Mutating a nanobody against a mycobacterial AraC/XylS-type protein

The target, an HTH araC/xylS-type domain-containing protein from Mycobacterium sp. ACS1612: MQEIVYRVLRSDQGGRLLALACQATTHPVGAAVAYIDAHLPAPLRGDALAARVCLSPSSFSRVFRETTGCGPYQYVKEARLNRARHLLDDGRCTVADAAHQVGYVSVSNFIKAFRRRFGTTPGDYANAHPFRHAS

The starting nanobody: QVQLQESGGGLVQAGGSLRLSCAASGTLFSIVSMGWYRQAPGKQREWVAGIFFGGSPEYADFVKGRFTISRDNAKNTVFLQMNSLKPEDTAVYYCNRVDMPRRRPLGPWGKGTQVTVSS

The predicted pose of the binder on its target:
């Protein structure tokens, strides 16, 4: 059953089905944000995001900025760092675990980005705030 | 569509503090960047501070160190804590959605909230 549906979606009709889905879906930036939030660990390329919402890369970047107030790359960076802070607030993750769960390959780069964003290292952050939810 | 209402202005002595609030209604507040602008009599409206959807702040050079922008997404509210106020801070303060790289407003203006700092 699923294999028949899968074969239809991969056929010559696949491009038309995608176009119809884009016409029937919500606002393209809202759809892109939902996808970003669901796939933070994965590579999130601007051209692939644009294609998912049926826009050229330049149109996507412009509409995304007009809606959110920042470009898609800046959005992804902010979303990853905020997710990592939430993971550290939960107290279930090491710094390395949080970095990898939000899509950083280099823990060192994660520490630098986190410090730049929040004013403290992720390790110090976790130690300073561990008890707001654990007490 | 987002509707915005500023509050928290008033009369304060130089050196004093005020906390401005910007209540937003409508959808998608959690994914928009917000900012504060001000307009003194006879002057053009100018950007004061902005905050990304995730909470990263940016400030105009003239207010750095004295003002703090923050947001509470659960309450759909942006705040501007203004400390060490000076008479030259006297203006109507407005909030808006902001294009952060360009520091430009993205939506219509509200009525604003008056801040008056006496010497």
């Amino acid at each position: 059953m699923q294999e028949i549906v899968y074969r239809v979606l991969r056929s010559d009709q696949g491009g038309r089905l995608l176009a119809l889905a884009c016409q029937a879906t919500t606002h393209p930036v809202g759809a892109a944000v939902a996808y970003i939030d669901a796939h933070l660990p994965a590579p999130l390329r601007g051209d692939a995001l644009a294609a998912r919402v049926c826009l050229s890369p330049s149109s996507f970047s412009r509409v995304f900025r007009e809606t959110t107030g920042c470009g898609p790359y800046q959005y992804v960076k902010e979303a990853r760092l905020n997710r990592a802070r939430h993971l550290l607030d939960d107290g279930r993750c090491t710094v390395a675990d949080a970095a990898h769960q939000v899509g950083y390959v280099s823990v060192s780069n994660f520490i630098k980005a986190f410090r730049r964003r929040f004013g403290t290292t992720p390790g110090d952050y976790a130690n300073a705030h561990p008890f707001r939810h654990a007490s | 569509q987002v509707q915005l209402q500023e509050s928290g202005g008033g009369l304060v002595q130089a050196g004093g503090s005020l906390r401005l609030s910007c209540a937003a209604s409508g959808t998608l507040f959690s994914i928009v960047s917000m900012g504060w602008y001000r307009q003194a009599p006879g002057k053009q409206r100018e950007w004061v501070a902005g905050i990304f959807f995730g909470g990263s702040p940016e400030y105009a050079d003239f207010v750095k160190g004295r003002f703090t922008i923050s947001r509470d997404n659960a309450k759909n509210t942006v705040f501007l804590q203004m400390n060490s106020l000076k008479p030259e801070d006297t203006a109507v303060y407005y909030c808006n959605r902001v294009d952060m790289p360009r520091r430009r407003p993205l939506g219509p203006w509200g009525k604003g909230t008056q801040v008056t700092v006496s010497s």

The site is mostly helical, taking in target V29, V33, R65 to T68, Q74, Y75, E78, A79, N82 and R117, with G69 and C70 in a loop. Every structure here is predicted, and every statement about binding is inferred from those structures without any measurement. Numbering runs sequentially along each chain, with no antibody scheme. Each design mutates the parent sequence, the best nanobody so far, and is compared with it.

Q: What does M100Y do in CDR3?

A: The design is expected to be a weaker binder. M100 makes a backbone-to-backbone hydrogen bond with target G69, but with tyrosine the nanobody has no reliable placement. A rigid ring may fit poorly where the chains come so close.

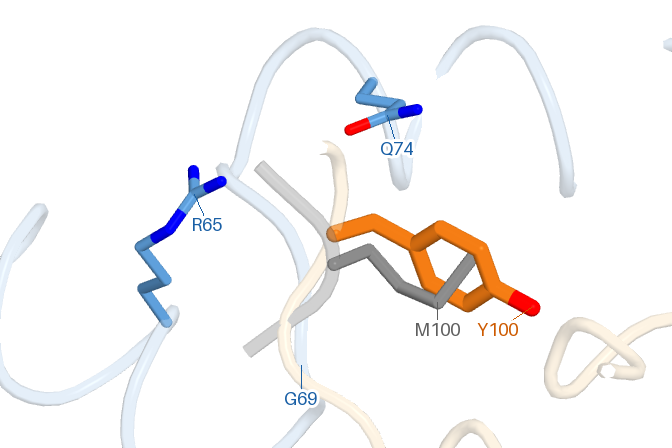
M100Y near target R65, G69 and Q74, with the old side chain gray, the new one orange and target residues blue. The close-ups each come from a single predicted structure, whose polar contacts are dashed; the text goes by what most predictions agree on, which may be fewer bonds.

Q: And S33G, in CDR1?

A: Weaker binding is predicted. The nanobody's S33 hydrogen-bonds to the backbone of target T68 through both its backbone and its side chain. Glycine removes the hydroxyl and may loosen the loop, and the modelled complex becomes uncertain.

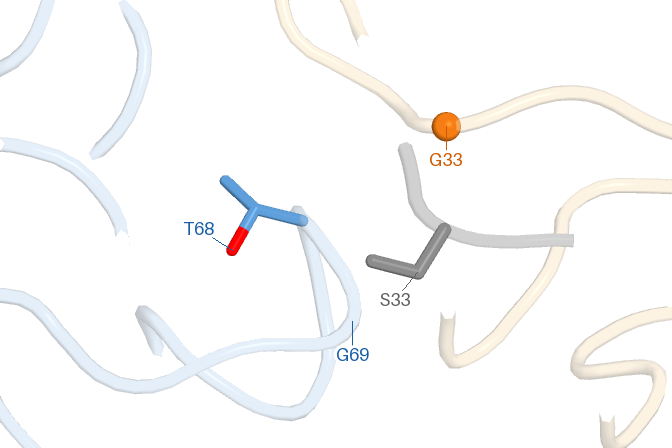
S33G beside target T68 and G69.

Q: How does F53R fare in CDR2?

A: Expected binding is about the same, so the parent sequence stays. F53 rests against target Y75. Arginine keeps that packing, hydrogen-bonds to Y75 and forms a salt bridge with target D37. The cost of taking a charge out of water may offset these additions.

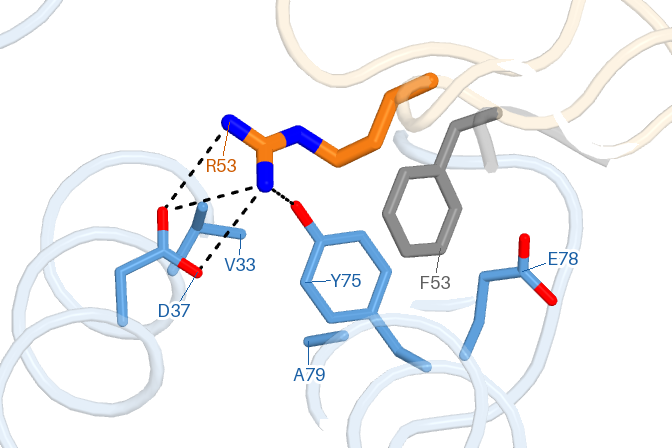
F53R with target D37, Y75 and E78.

Q: What about S33N together with F53W?

A: This design is expected to bind more weakly. It has no dependable pose, leaving the bonds from S33 to target T68 and the packing of F53 on target Y75 in doubt. Both replacements are larger, and either could be responsible.

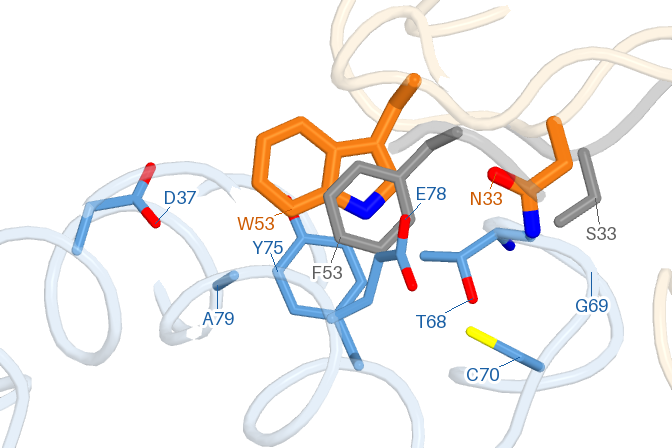
S33N and F53W near target T68, G69, Y75 and E78.

Q: What follows from I31F in CDR1?

A: A much weaker binder is expected. I31 lies against target V33, a hydrophobic pairing, and with phenylalanine no convincing complex emerges. The ring is hydrophobic too, so its size or shape is the likelier problem.

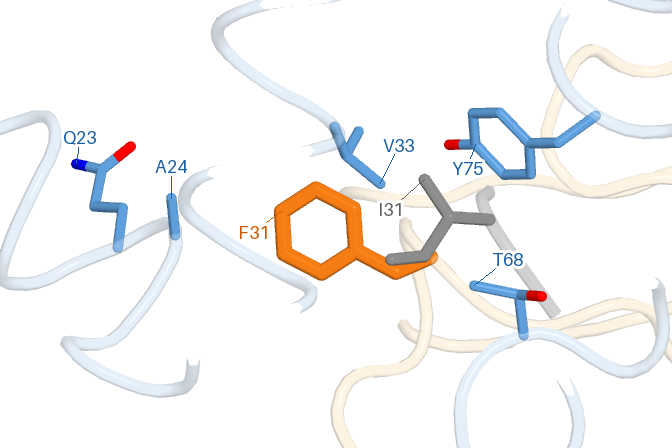
I31F near target V33, T68 and Y75.

Q: What happens with G55V in CDR2?

A: Predicted binding weakens. G55 has no consistent target contact in this parent sequence, yet valine leaves the pose unsettled. Contacts do not explain this, though the loop may need a backbone shape that glycine adopts easily.

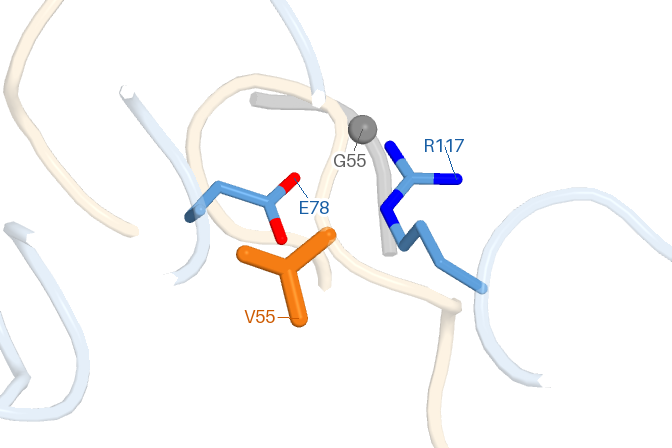
G55V laid onto the earlier design's pose, near target E78 and R117.

Q: How does M100K compare?

A: It is expected to be a weaker binder. The complex, with its backbone bond from M100 to target G69, is no longer reliably predicted. Lysine is flexible but charged, so together with the tyrosine result this suggests a preference for a pliable, nonpolar side chain.

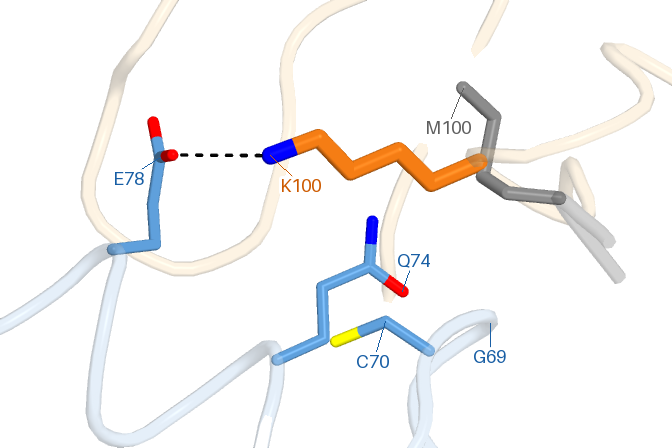
M100K near target G69, C70, Q74 and E78.

Q: What do S33T and R104K do together?

A: They give what is expected to be a stronger binder, and it becomes the parent sequence. T33 keeps both of serine's hydrogen bonds to target T68, while position 104 in CDR3 makes no lasting contact with either side chain. Threonine's methyl group might steady the loop, but the contacts reveal no cause and neither mutation can be credited alone.

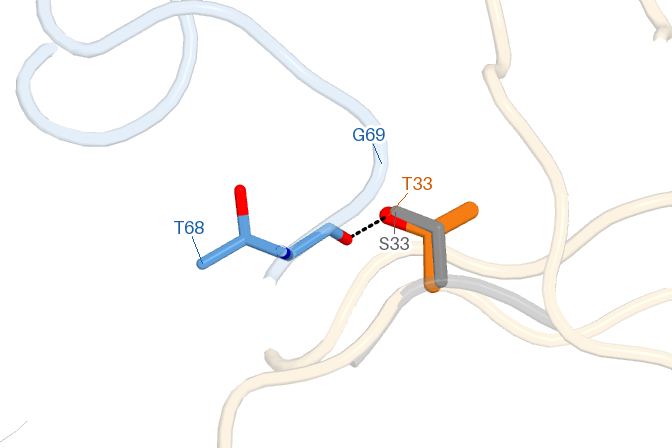
S33T beside target T68 and G69.

Q: What is the effect of L106D in CDR3?

A: Binding is predicted to be far weaker. L106 only grazes target R65, E66 and G69, yet aspartate leaves no trustworthy pose. Its negative charge may be repelled by target E66, or leucine may help support the CDR3 loop.

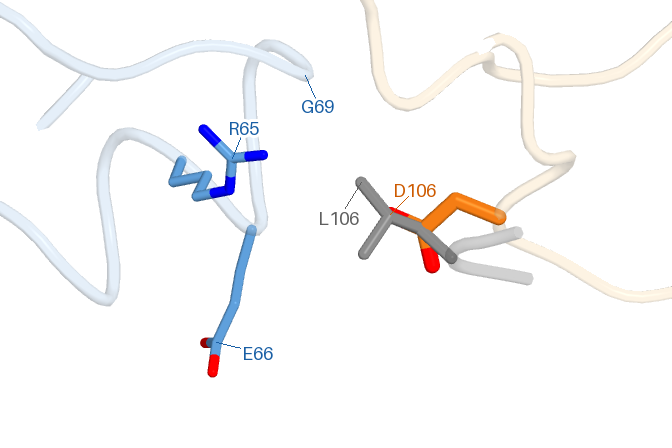
L106D near target R65, E66 and G69.

Q: And L28Y combined with S56L?

A: A weaker binder is expected. In CDR1, Y28 leans on target H27 just as leucine does. In CDR2, S56 hydrogen-bonds to target E78 through its backbone and side chain and lies against target R117. L56 loses those bonds and packs against target E78, N82, R117 and F118. That may be a poor trade on a largely polar patch, although L28Y could also contribute.

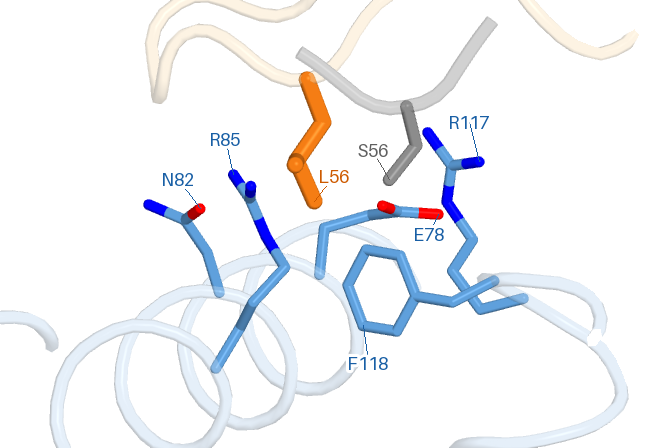
S56L among target E78, N82, R117 and F118.

Q: Where does I31L lead?

A: It is expected to be a much weaker binder. The packing of I31 on target V33 gives way to an uncertain pose. Leucine matches isoleucine in size but branches farther from the backbone, so this result and I31F both point to shape.

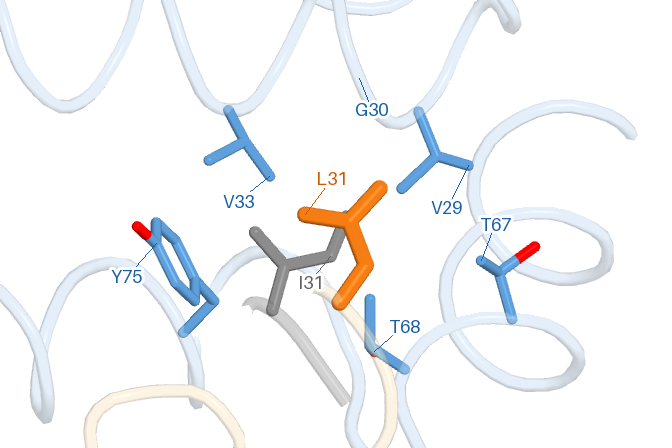
I31L near target V29, V33, T68 and Y75.

Q: What about V32M with T33S?

A: Predicted binding is essentially unchanged, and the parent sequence stays. The nanobody's M32 brushes target T67 and T68 as valine does, and S33 keeps the hydrogen bonds to target T68. Either small hydroxyl side chain seems workable at 33, though the two mutations could mask each other.

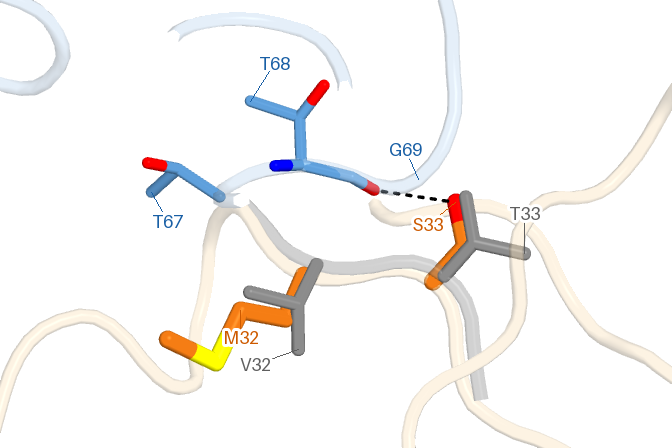
V32M and T33S beside target T67, T68 and G69.

Q: What does R102I do in CDR3?

A: The design is expected to be a stronger binder and is carried forward. R102 puts a positive charge close to the equally positive target R65. Isoleucine makes only light contact there, and the nanobody's P101 now settles against that arginine. Relief of repulsion probably lets the loop sit more snugly.

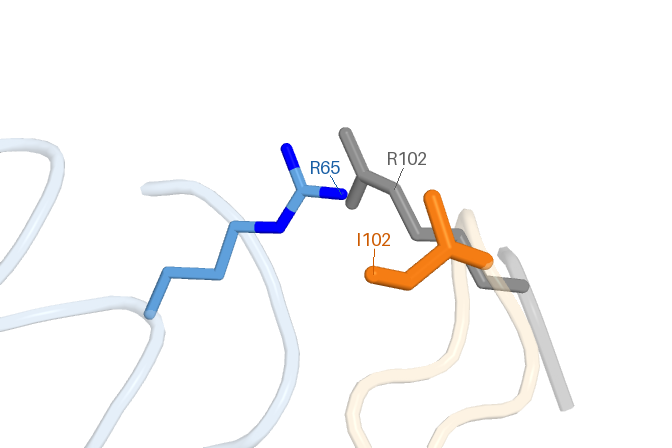
R102I beside target R65.

Q: How does F52L fare in CDR2?

A: Stronger binding is predicted, making this the new parent sequence. F52 packs against target C70 and E78, and leucine keeps both while adding target Q74. The smaller side chain may nest better here. The gain comes even though S56 loses side-chain hydrogen bonds to target E78 and R117.

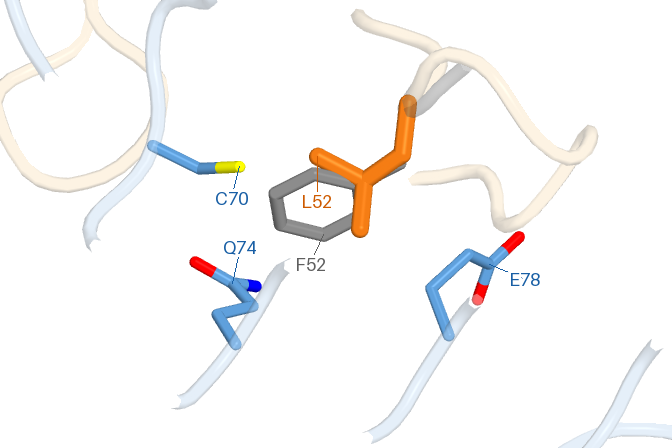
F52L among target C70, Q74 and E78.

Q: What comes of G55N?

A: This is expected to be a far weaker binder. In the current parent sequence, the G55 backbone hydrogen-bonds to target E78, whereas asparagine merely skims target R85. S56 regains a bond to target E78, but packing is lost between I31 and target Y75, T33 and target G69, and L52 and target C70. As with valine, a side chain here may distort CDR2, apparently shifting the wider interface.

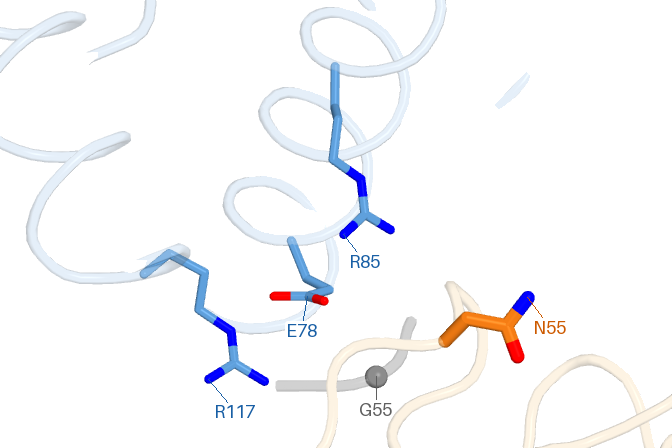
G55N near target E78, R85 and R117.

Q: And L52F together with S56N?

A: Expected binding is weaker. F52 keeps leucine's contacts with target C70 and Q74 but loses target E78. N56 retains serine's backbone bond to target E78 and its packing on target R117, while G55 loses its bond to target E78. This agrees with the earlier preference for leucine at 52, but S56N may share the cost.

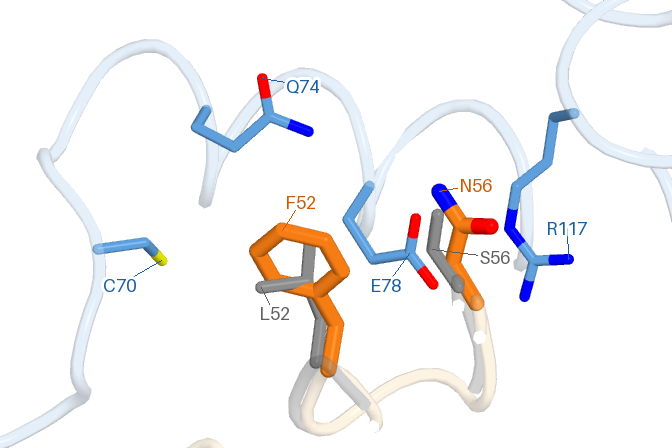
L52F and S56N with target C70, Q74, E78 and R117.

Q: What does D99S change in CDR3?

A: A weaker binder is expected. D99 lies against target R65 and forms a salt bridge with it. Serine only brushes target R65 and G69, and P101 loses its packing on that arginine. The charge pair probably helps hold this stretch of CDR3 in place.

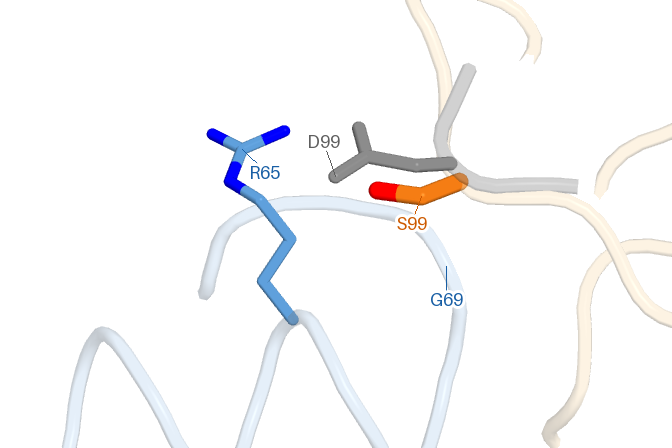
D99S near target R65 and G69.

The best design overall carries S33T, F52L, R102I and R104K. It is expected to be a much stronger binder than the starting nanobody, and its interface is predicted with confidence.

Its sequence: QVQLQESGGGLVQAGGSLRLSCAASGTLFSIVTMGWYRQAPGKQREWVAGILFGGSPEYADFVKGRFTISRDNAKNTVFLQMNSLKPEDTAVYYCNRVDMPIRKPLGPWGKGTQVTVSS

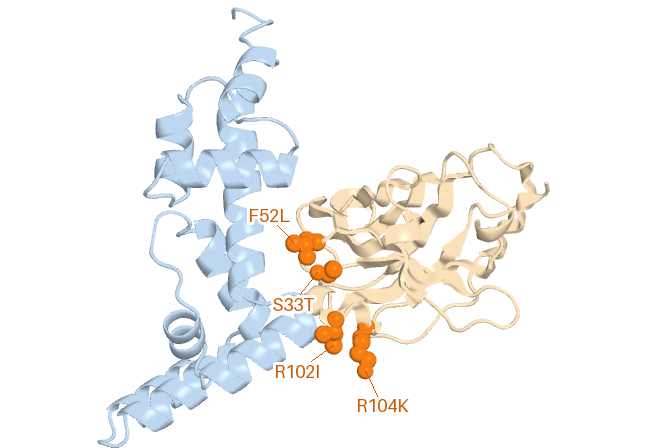
The whole final complex, with the target pale blue, the nanobody pale orange and side chains that differ from the start as orange spheres.

What does this target want from a binder? In CDR1, the predictions favor isoleucine at 31, fitted against target V33, T68 and Y75, and a small hydroxyl side chain at 33 to bond with the backbone of target T68.

In CDR2, they favor leucine at 52 against target C70, Q74 and E78. Position 53 needs to cover target Y75, which phenylalanine and arginine do about equally well. The G54, G55 and S56 stretch offers backbone hydrogen bonds, from G54 to target N82 and R117 and from the other two to target E78.

In CDR3, R97 bonds to the backbone of target E66, and methionine is preferred at 100, whose backbone pairs with target G69. Around target R65, the predictions favor a negative D99, packing from P101 and an uncharged residue at 102.

They disfavor leucine or phenylalanine at 31, glycine at 33, valine or asparagine at 55, tyrosine or lysine at 100, aspartate at 106, and positive charge next to target R65.